# Side-chain substitutions in a minibinder against a dipteran kinase

The target is a non-specific serine/threonine protein kinase from Diptera.

Target sequence: MSLEILKQGAEGRLYLGDFKGEACLIKERFVKKYRHPELNTQITRQRMKAEAKASGRCLAAGILAPKILHSDLNTHKLYMEYFDAAKTAKQFIQETVSTQTEDEAKKCLLEFCTRIGEIIGKMHSNHIIHGDLTTSNILINPKGGDYDVILIDFGLSHYNQATEDKGVDLYVLERALLSTHSEQPYIFEHVLAAYRTACGKDEQAVLTKFEEVRARGRKRTMIG

Starting minibinder: MTFEERSLQLIEENRKKSPAEIFRIVRAEMRVEFGDASLFEKNYQIILELLLEYAYKHPEILN

Here is the predicted structure of the unmutated complex.
């Protein structure tokens, strides 16, 4: 079967392909030509395994994520569910702002923020760390007159009960929103408010760690 | 402290962990301290190069 390349970057490639007659997304990671190529391969394979495990943990906890169909560790290809009709949250926010009045867009985005915050809170209450929590890694998938929120790209994900890593996830999201959607600063504020209702008993510890992480990041950003 | 010096410091601090875990920890912290989203891929490549060079010089971390 011929593969259609959907996206290519320095780390790898996304294809539209097939697994046992079912259309799927194939994520390939390139082998880098660095010193110690066997270690590079080992790291790549461990990232593939971690990605598949994190997606499966999300699904088991009732959090929508791509079903992992197959893992080919020899060619570094991960086969997964493809959401052909979905848009990224980045696209969803941009389209909402550009096609509606400021007041209408804010009302729409407040509901969106509530859903995002609750999903991330649920993910963290199950001790799943995303590792790259940006609006490009959240899909909005149409469902009748409504939508589902799907988390994607668990390539840096892991399991951890420690609150520091949850704070880092929140900081990555905050930075992504500030860099991409700077004209809607209320988005992160409302996501965080909803997160707090869903993240479980460690809420205050996570928020304390989030503030510590922000302080480290602000120091670097302001100076350099 | 430079990006490379800080990355190596973090690699050394976590040297008893698996190489994949070291990479994950160092990359996450460097994104907090030195990166924004626009520099994400560049930071990844630099950190990976440093870890692979460190492992070449200190093969005991592969156990």
């Amino acid at each position: 079967m011929s593969l259609e390349i959907l996206k290519q970057g320095a780390e790898g490639r996304l294809y539209l392909g097939d697994f046992k007659g079912e259309a799927c997304l194939i994520k390939e990671r390139f082998v880098k030509k660095y010193r110690h190529p066997e270690l590079n391969t080992q790291i790549t394979r461990q990232r593939m395994k971690a990605e598949a495990k994190a997606s499966g943990r999300c699904l088991a906890a009732g959090i929508l994520a791509p079903k992992i169909l197959h893992s080919d560790l020899n060619t570094h290809k991960l086969y997964m569910e493809y959401f052909d009709a979905a848009k990224t949250a980045k696209q969803f926010i941009q389209e909402t702002v550009s096609t509606q009045t400021e007041d209408e867009a804010k009302k729409c985005l407040l509901e969106f923020c509530t859903r995002i915050g609750e999903i991330i809170g649920k993910m963290h209450s199950n001790h799943i760390i995303h590792g790259d929590l940006t609006t490009s890694n959240i899909l909005i998938n149409p469902k009748g007159g409504d939508y589902d929120v799907i988390l994607i790209d668990f390539g840096l994900s892991h399991y951890n009960q420690a609150t520091e890593d949850k704070g880092v996830d929140l900081y990555v999201l905050e930075r992504a929103l500030l860099s991409t959607h700077s004209e809607q600063p209320y988005i992160f504020e409302h996501v965080l408010a909803a997160y707090r209702t869903a993240c479980g008993k460690d809420e205050q510890a996570v928020l304390t760690k989030f503030e510590e992480v922000r302080a480290r990041g602000r120091k670097r950003t302001m100076i350099g | 402290m430079t990006f490379e010096e800080r990355s190596l410091q973090l690699i050394e601090e976590n040297r008893k962990k698996s190489p994949a875990e070291i990479f994950r920890i160092v990359r996450a912290e460097m994104r907090v301290e030195f990166g924004d989203a626009s520099l994400f891929e560049k930071n990844y490549q630099i950190i990976l190069e440093l870890l692979l060079e460190y492992a070449y010089k200190h093969p005991e971390i592969l156990n």

All structures and binding outcomes here are computer predictions, based on a model's view of the interface rather than on measurement.

## Round 1: E49I

E49I leaves predicted binding about where it was. Glu49, in the binder's third helix, rests against the target's Tyr34, and isoleucine does the same. Nearby, the binder's Glu53 gains packing and a hydrogen bond with that tyrosine, while its Phe40 loses touch with target Asp132. A more hydrophobic neighbour for Tyr34 seems to bring no net benefit, so the starting design remains the incumbent.

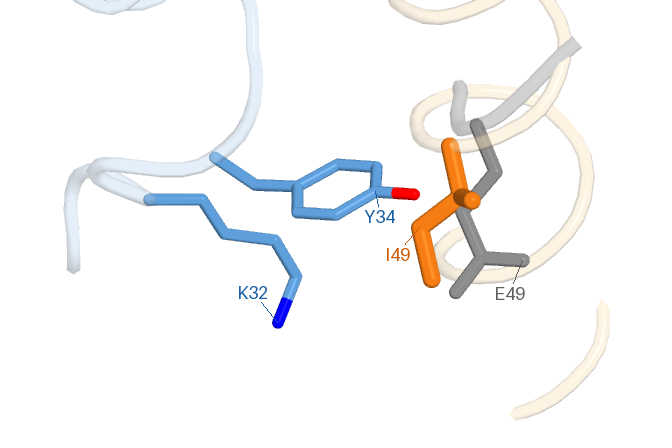
E49I beside the target's Lys32 and Tyr34, with the old side chain in gray, the new one in orange and target residues in blue. Only one of the repeated predictions is pictured each time, with dashes for its possible hydrogen bonds; a bond that most other predictions lack is treated as absent in the text.

## Round 2: F34E

With F34E, the design is a far poorer predicted binder. Phe34 lies in the loop between the binder's second and third helices, where its backbone hydrogen-bonds to the target's Arg220. The variant cannot be placed reliably on the target, so there are no new contacts to interpret. One possibility is that another negative charge, close to the binder's own Glu33 and Asp36, unsettles the loop. Phenylalanine stays.

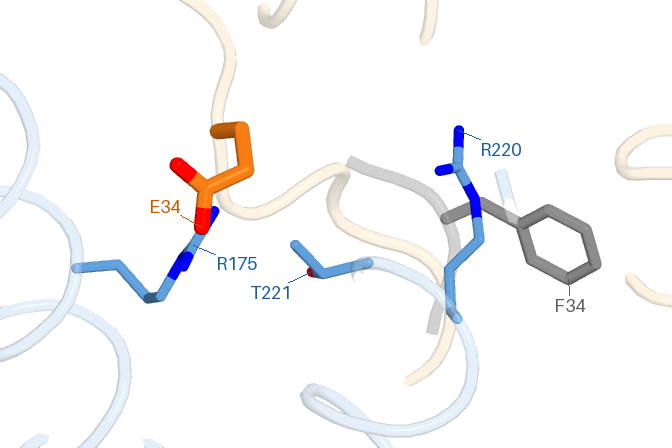
F34E, laid onto the earlier design's pose, with the target's Arg175, Arg220 and Thr221.

## Round 3: R24Y

R24Y also makes a much poorer predicted binder and is dropped. From the binder's second helix, Arg24 lies against the target's His158 and hydrogen-bonds to it. With tyrosine there, no trustworthy arrangement of the complex emerges, which leaves the cause uncertain. A broad, rigid ring may fit badly in a space that a slender, flexible chain can follow.

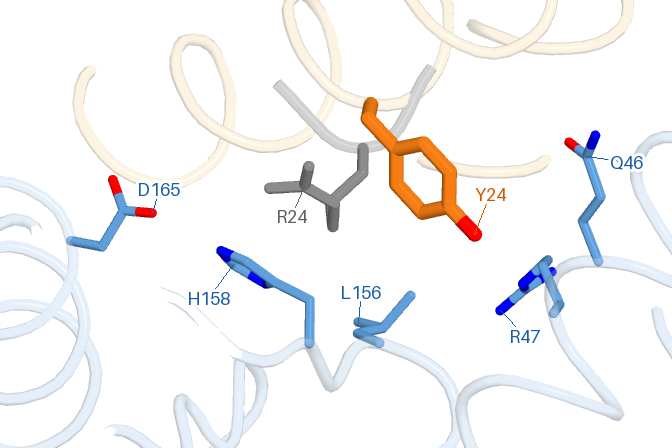
R24Y among the target's Gln46, Arg47, Leu156, His158 and Asp165.

## Round 4: Y56H

The Y56H variant is about as good a predicted binder as the incumbent. Tyr56, late in the binder's third helix, leans on the target's Arg35, and histidine preserves that contact. Both side chains offer a flat ring, and the smaller one appears sufficient here. The incumbent keeps its tyrosine.

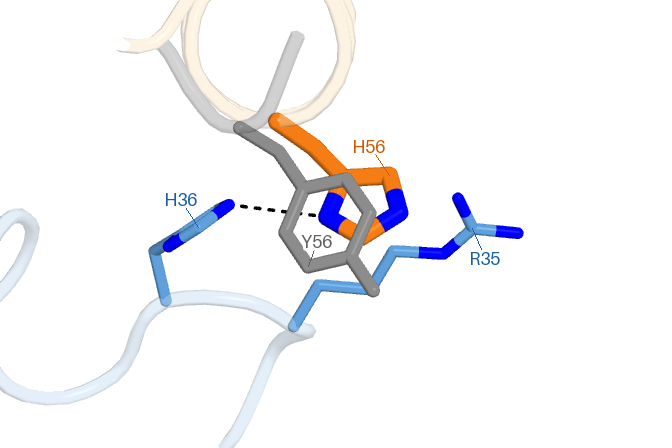
Y56H next to the target's Arg35 and His36.

## Round 5: L52S

L52S gives a far better predicted binder and becomes the incumbent. Leu52, in the binder's third helix, sat against the target's Tyr34, Leu39 and Asn40. Serine instead touches target Arg35 and forms a hydrogen bond to the backbone of His36 beside it.

The changes spread across the interface. The binder's Phe23 now meets the target's Ile43 and Leu156, and binder Arg27 forms a salt bridge with target Asp132. In exchange, binder Phe40 leaves Asp132 and Leu156, and binder Glu53 loses its salt bridge to Arg35. A plausible reading is that a small polar side chain suits the exposed backbone of this target loop and lets the second helix settle more favorably.

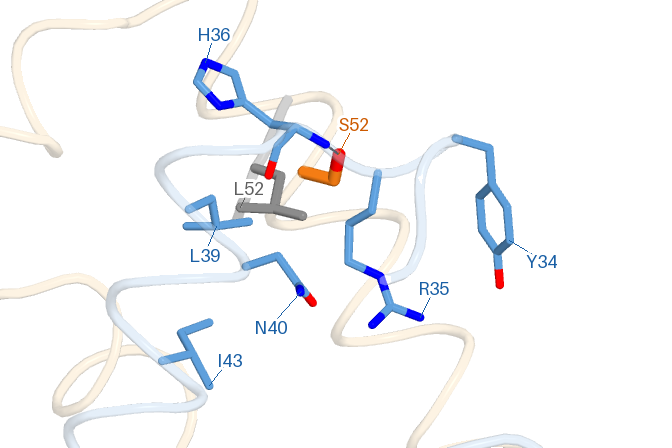
L52S with the target's Tyr34, Arg35, His36, Leu39, Asn40 and Ile43.

## Round 6: V32L

V32L turns the new incumbent into a much poorer predicted binder. Val32, near the end of the binder's second helix, nestles among the target's Val168, Tyr171, Val213 and Arg216. Leucine keeps the first three and loses Arg216, while binder Gln45 gains a hydrogen bond to target Glu11.

These small differences hardly explain so large a drop. The pocket may be sensitive to shape, preferring compact valine to a longer side chain that branches farther from the backbone. Valine is retained.

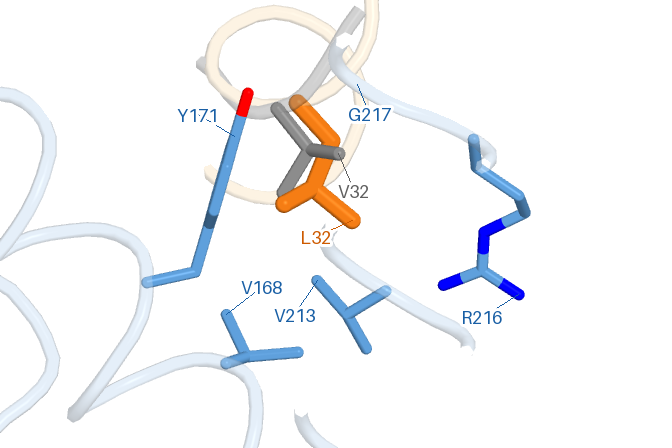
V32L amid the target's Val168, Tyr171, Val213, Arg216 and Gly217.

## Round 7: L62S

A far poorer predicted binder results from L62S. Leu62, in the binder's C-terminal tail, covers the target's His36, Glu38 and Leu39, and its backbone hydrogen-bonds to target Gln42. Serine replaces all of this with a hydrogen bond to His36.

Other losses include the salt bridge from binder Arg27 to target Asp132, although binder Glu53 pairs with target Arg35 again. The leucine probably fastens the tail through nonpolar bulk that a hydroxyl cannot supply, and it stays in place.

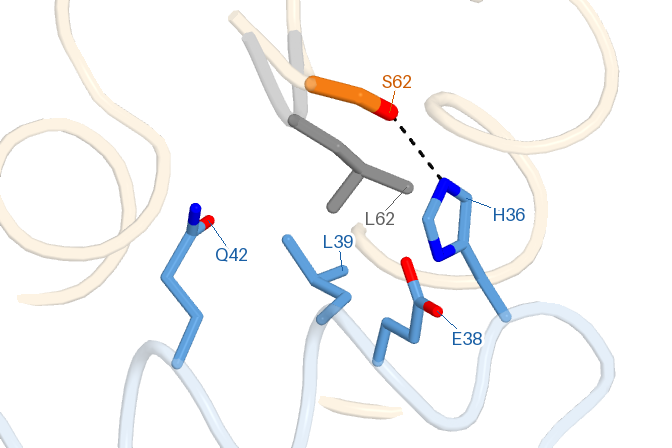
L62S alongside the target's His36, Glu38, Leu39 and Gln42.

## Round 8: E49S

Predicted binding is essentially unchanged by E49S. In the incumbent, the binder's Glu49 touches the target's Tyr34 and makes a salt bridge with its Arg35, whereas serine has no lasting contact with the target. These interactions appear dispensable, perhaps because a salt bridge near solvent gains little over leaving both charges in water. The substitution is not carried forward.

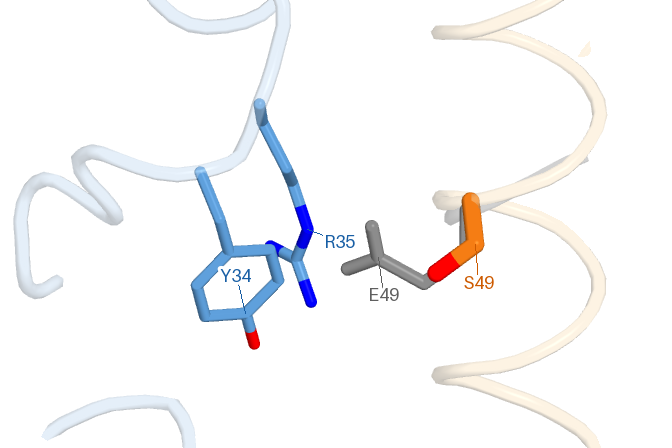
E49S near the target's Tyr34 and Arg35.

## Round 9: L62R

The design with L62R is a much poorer predicted binder and is set aside. Arginine keeps none of leucine's contacts with the target's His36, Glu38, Leu39 and Gln42, and it forms no stable salt bridge with Glu38. The binder's Leu51 also comes away from target Leu39, and its Phe23 trades target Leu156 for Arg47.

Both a small polar residue and a long charged one have now fared badly at this position, which suggests that the patch needs a hydrophobic partner.

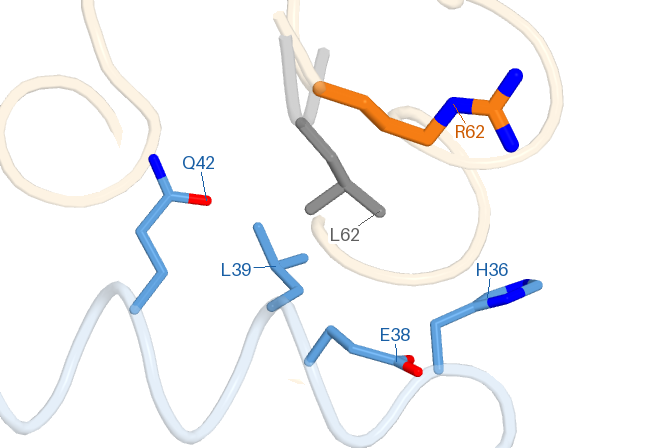
L62R with the target's His36, Glu38, Leu39 and Gln42.

## Round 10: R31H

R31H yields neither a better nor a poorer predicted binder. Arg31, on the binder's second helix, forms a salt bridge with the target's Asp132 and rests on its Val172. Histidine keeps only the Val172 contact. The lost bridge may matter little because the binder's Arg27 also pairs with Asp132. The incumbent is unchanged.

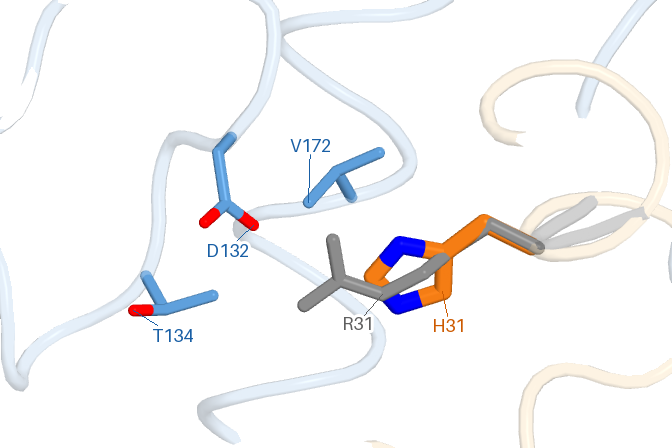
R31H beside the target's Asp132, Thr134 and Val172.

## Round 11: M1D

M1D makes no appreciable difference to predicted binding. The binder's N-terminal methionine has no persistent contact with the target, and aspartate only grazes the target's Arg220. Opposite charges can attract, but a glancing encounter at a probably mobile chain end is unlikely to add much. The substitution is not kept.

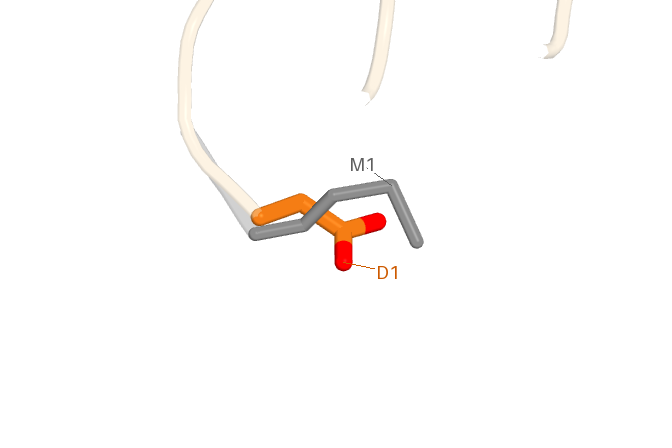
M1D, with no target residue near enough to be drawn.

## Round 12: Y56T

Y56T produces a poorer predicted binder. In the incumbent, the binder's Tyr56 lies against the target's His36, which threonine scarcely reaches. The hydrogen bond from binder Ser52 to the His36 backbone disappears too, as do the contacts of binder Leu48 with target Arg35 and binder Leu62 with target Glu38.

Since histidine was tolerated here in the starting design, a ring's reach and flat face may be what steadies this part of the interface. Tyrosine remains.

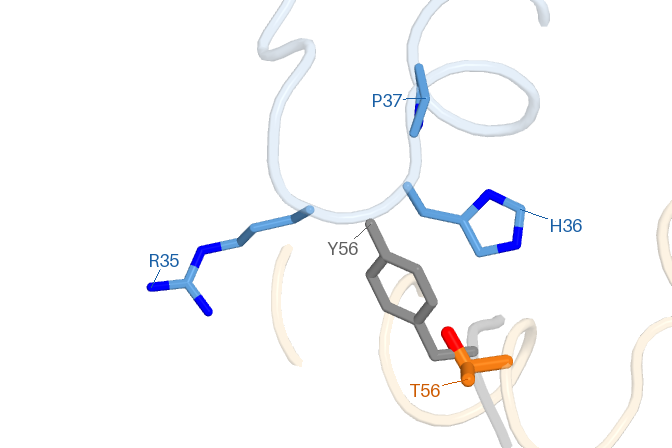
Y56T next to the target's Arg35, His36 and Pro37.

## Round 13: M1E

As a predicted binder, the M1E variant is on a par with the incumbent. Neither methionine nor glutamate engages the target steadily. Together with the aspartate result, this suggests that the binder's first residue contributes little to the interface, and methionine is left as it is.

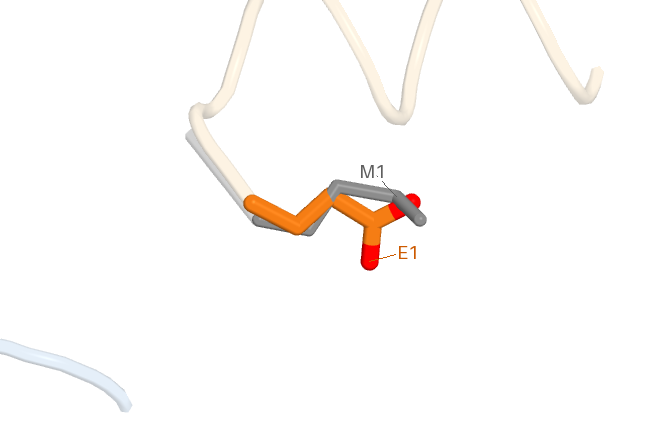
M1E, with no target residue within drawing distance.

## Round 14: L51V

L51V leaves the design a far poorer predicted binder. Leu51, in the binder's third helix, presses on the target's Leu39, while the shorter valine merely brushes target Ile43. The whole binder shifts: its Pro19 loses Leu39, and its Phe23 loses both Ile43 and target Leu156.

New polar contacts appear, from binder Arg27 to target Glu11 and from binder Ser52 to target Asn40, but they evidently do not compensate. Leucine's length seems to hold a cluster of hydrophobic contacts in register, and the incumbent keeps it.

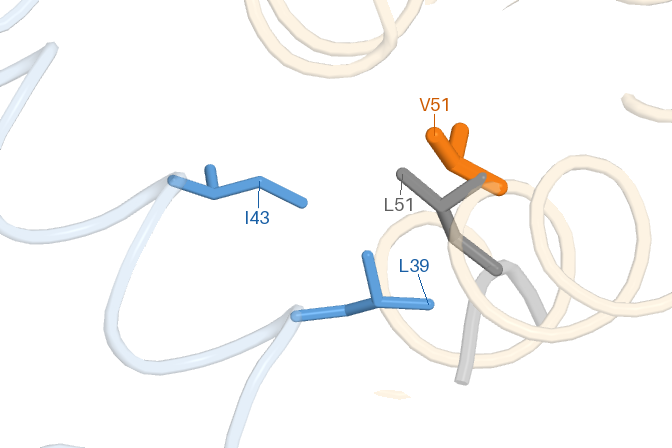
L51V with the target's Leu39 and Ile43.

## Round 15: Y44D

Y44D makes a better predicted binder and joins L52S in the incumbent. Tyr44, on the binder's third helix, hydrogen-bonded to the target's Arg47. Aspartate has no steady target contact, so a direct salt bridge is not the explanation.

The gains lie elsewhere. The backbone of binder Gly35 hydrogen-bonds to target Arg175, binder Ala37 settles against the same arginine, and binder Gln45 hydrogen-bonds to target Glu11. Removing the large ring may allow these contacts to form, and a negative charge may suit the surroundings of Arg47, but this one substitution cannot separate the two effects.

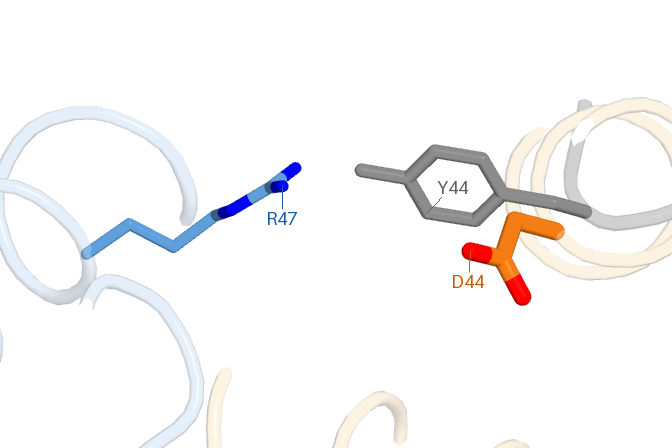
Y44D and the target's Arg47.

## Round 16: F34S

With F34S, predicted binding holds roughly level. The binder's Phe34 now makes only faint contact with the target's Arg220. Serine forms a backbone hydrogen bond to target Thr221, while binder Arg31 slips off target Val172. The aromatic ring appears unnecessary in this design, hinting that the trouble with F34E came from glutamate itself. Serine is not adopted.

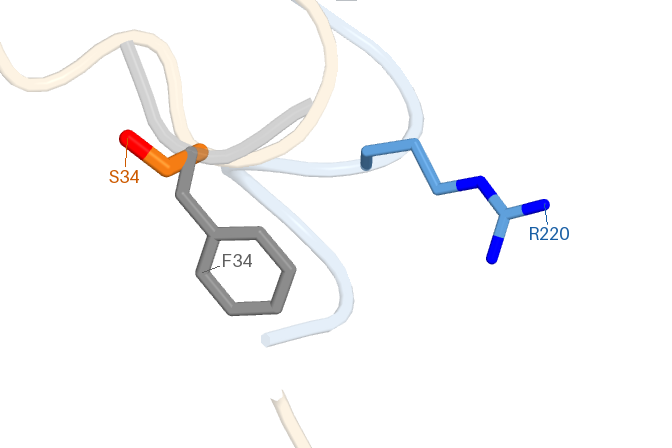
F34S near the target's Arg220.

## Round 17: R24M

R24M gives a comparable predicted binder, and the incumbent stands. Methionine gives up arginine's hydrogen bond to the target's His158 but still lies against that residue and also reaches target Leu156. The binder's Phe40 picks up target Arg175 as well. Set beside the tyrosine result in the starting design, this suggests that a flexible, unbranched chain matters more here than a positive charge.

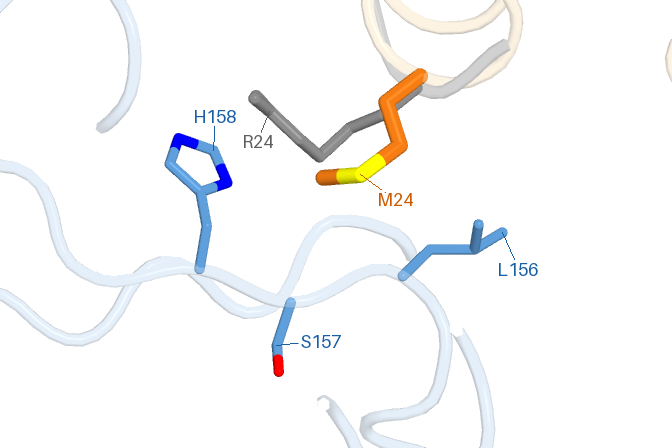
R24M beside the target's Leu156, Ser157 and His158.

## Round 18: G35W

The G35W variant roughly ties with the incumbent as a predicted binder. Gly35, in the binder's loop, offers a backbone hydrogen bond to the target's Arg175. Tryptophan instead spreads over the target's Val172, Arg175 and Ala176 and hydrogen-bonds to its Ser179.

Meanwhile the binder's Arg27 loses its hydrogen bond to the backbone of target Gly131, and binder Arg31 and Val32 lose target Val172 and Val168, respectively. The loop's gains may be offset by these losses along the second helix. Glycine stays.

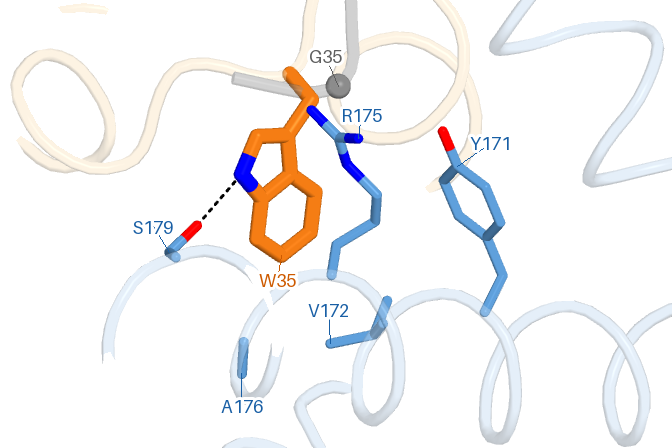
G35W with the target's Tyr171, Val172, Arg175, Ala176 and Ser179.

## What this target wants from a binder

The best design overall is the incumbent from round 15, carrying L52S and Y44D. It is a far better predicted binder than the start, and its interface is modelled with confidence.

Final sequence: MTFEERSLQLIEENRKKSPAEIFRIVRAEMRVEFGDASLFEKNDQIILELLSEYAYKHPEILN

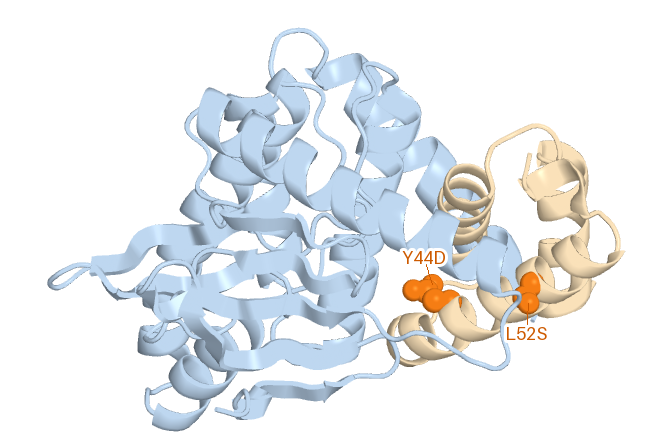
The whole final complex, with the target in pale blue, the binder in pale orange and the side chains from L52S and Y44D as orange spheres.

The predictions favor well-fitted hydrophobic cover for the target helix bearing Leu39 and Ile43, supplied by the binder's Pro19, Ala20, Phe23, Leu51, Ala55 and Leu62. Of these, positions 51 and 62 were varied, and leucine does best at both. Facing the target's Arg35 and His36, the preferred arrangement is a small hydrogen-bonding serine at binder position 52 and a ring at 56.

Along the binder's second helix, the predictions favor compact valine at 32, against the target's Val168, Tyr171 and Val213, and a flexible arginine or methionine at 24, against target His158. The binder's Arg27 and Arg31 both pair with target Asp132, though the bridge from Arg31 appears optional. At binder position 44, aspartate is preferred to tyrosine, apparently for indirect reasons.

The binder substitutions to avoid, by these predictions, are serine or arginine at 62, valine at 51, leucine at 32 or 52, threonine at 56, tyrosine at 24 and glutamate at 34. Positions 1 and 49 tolerate everything tried, and a tryptophan's extra surface at 35 brings no net predicted gain.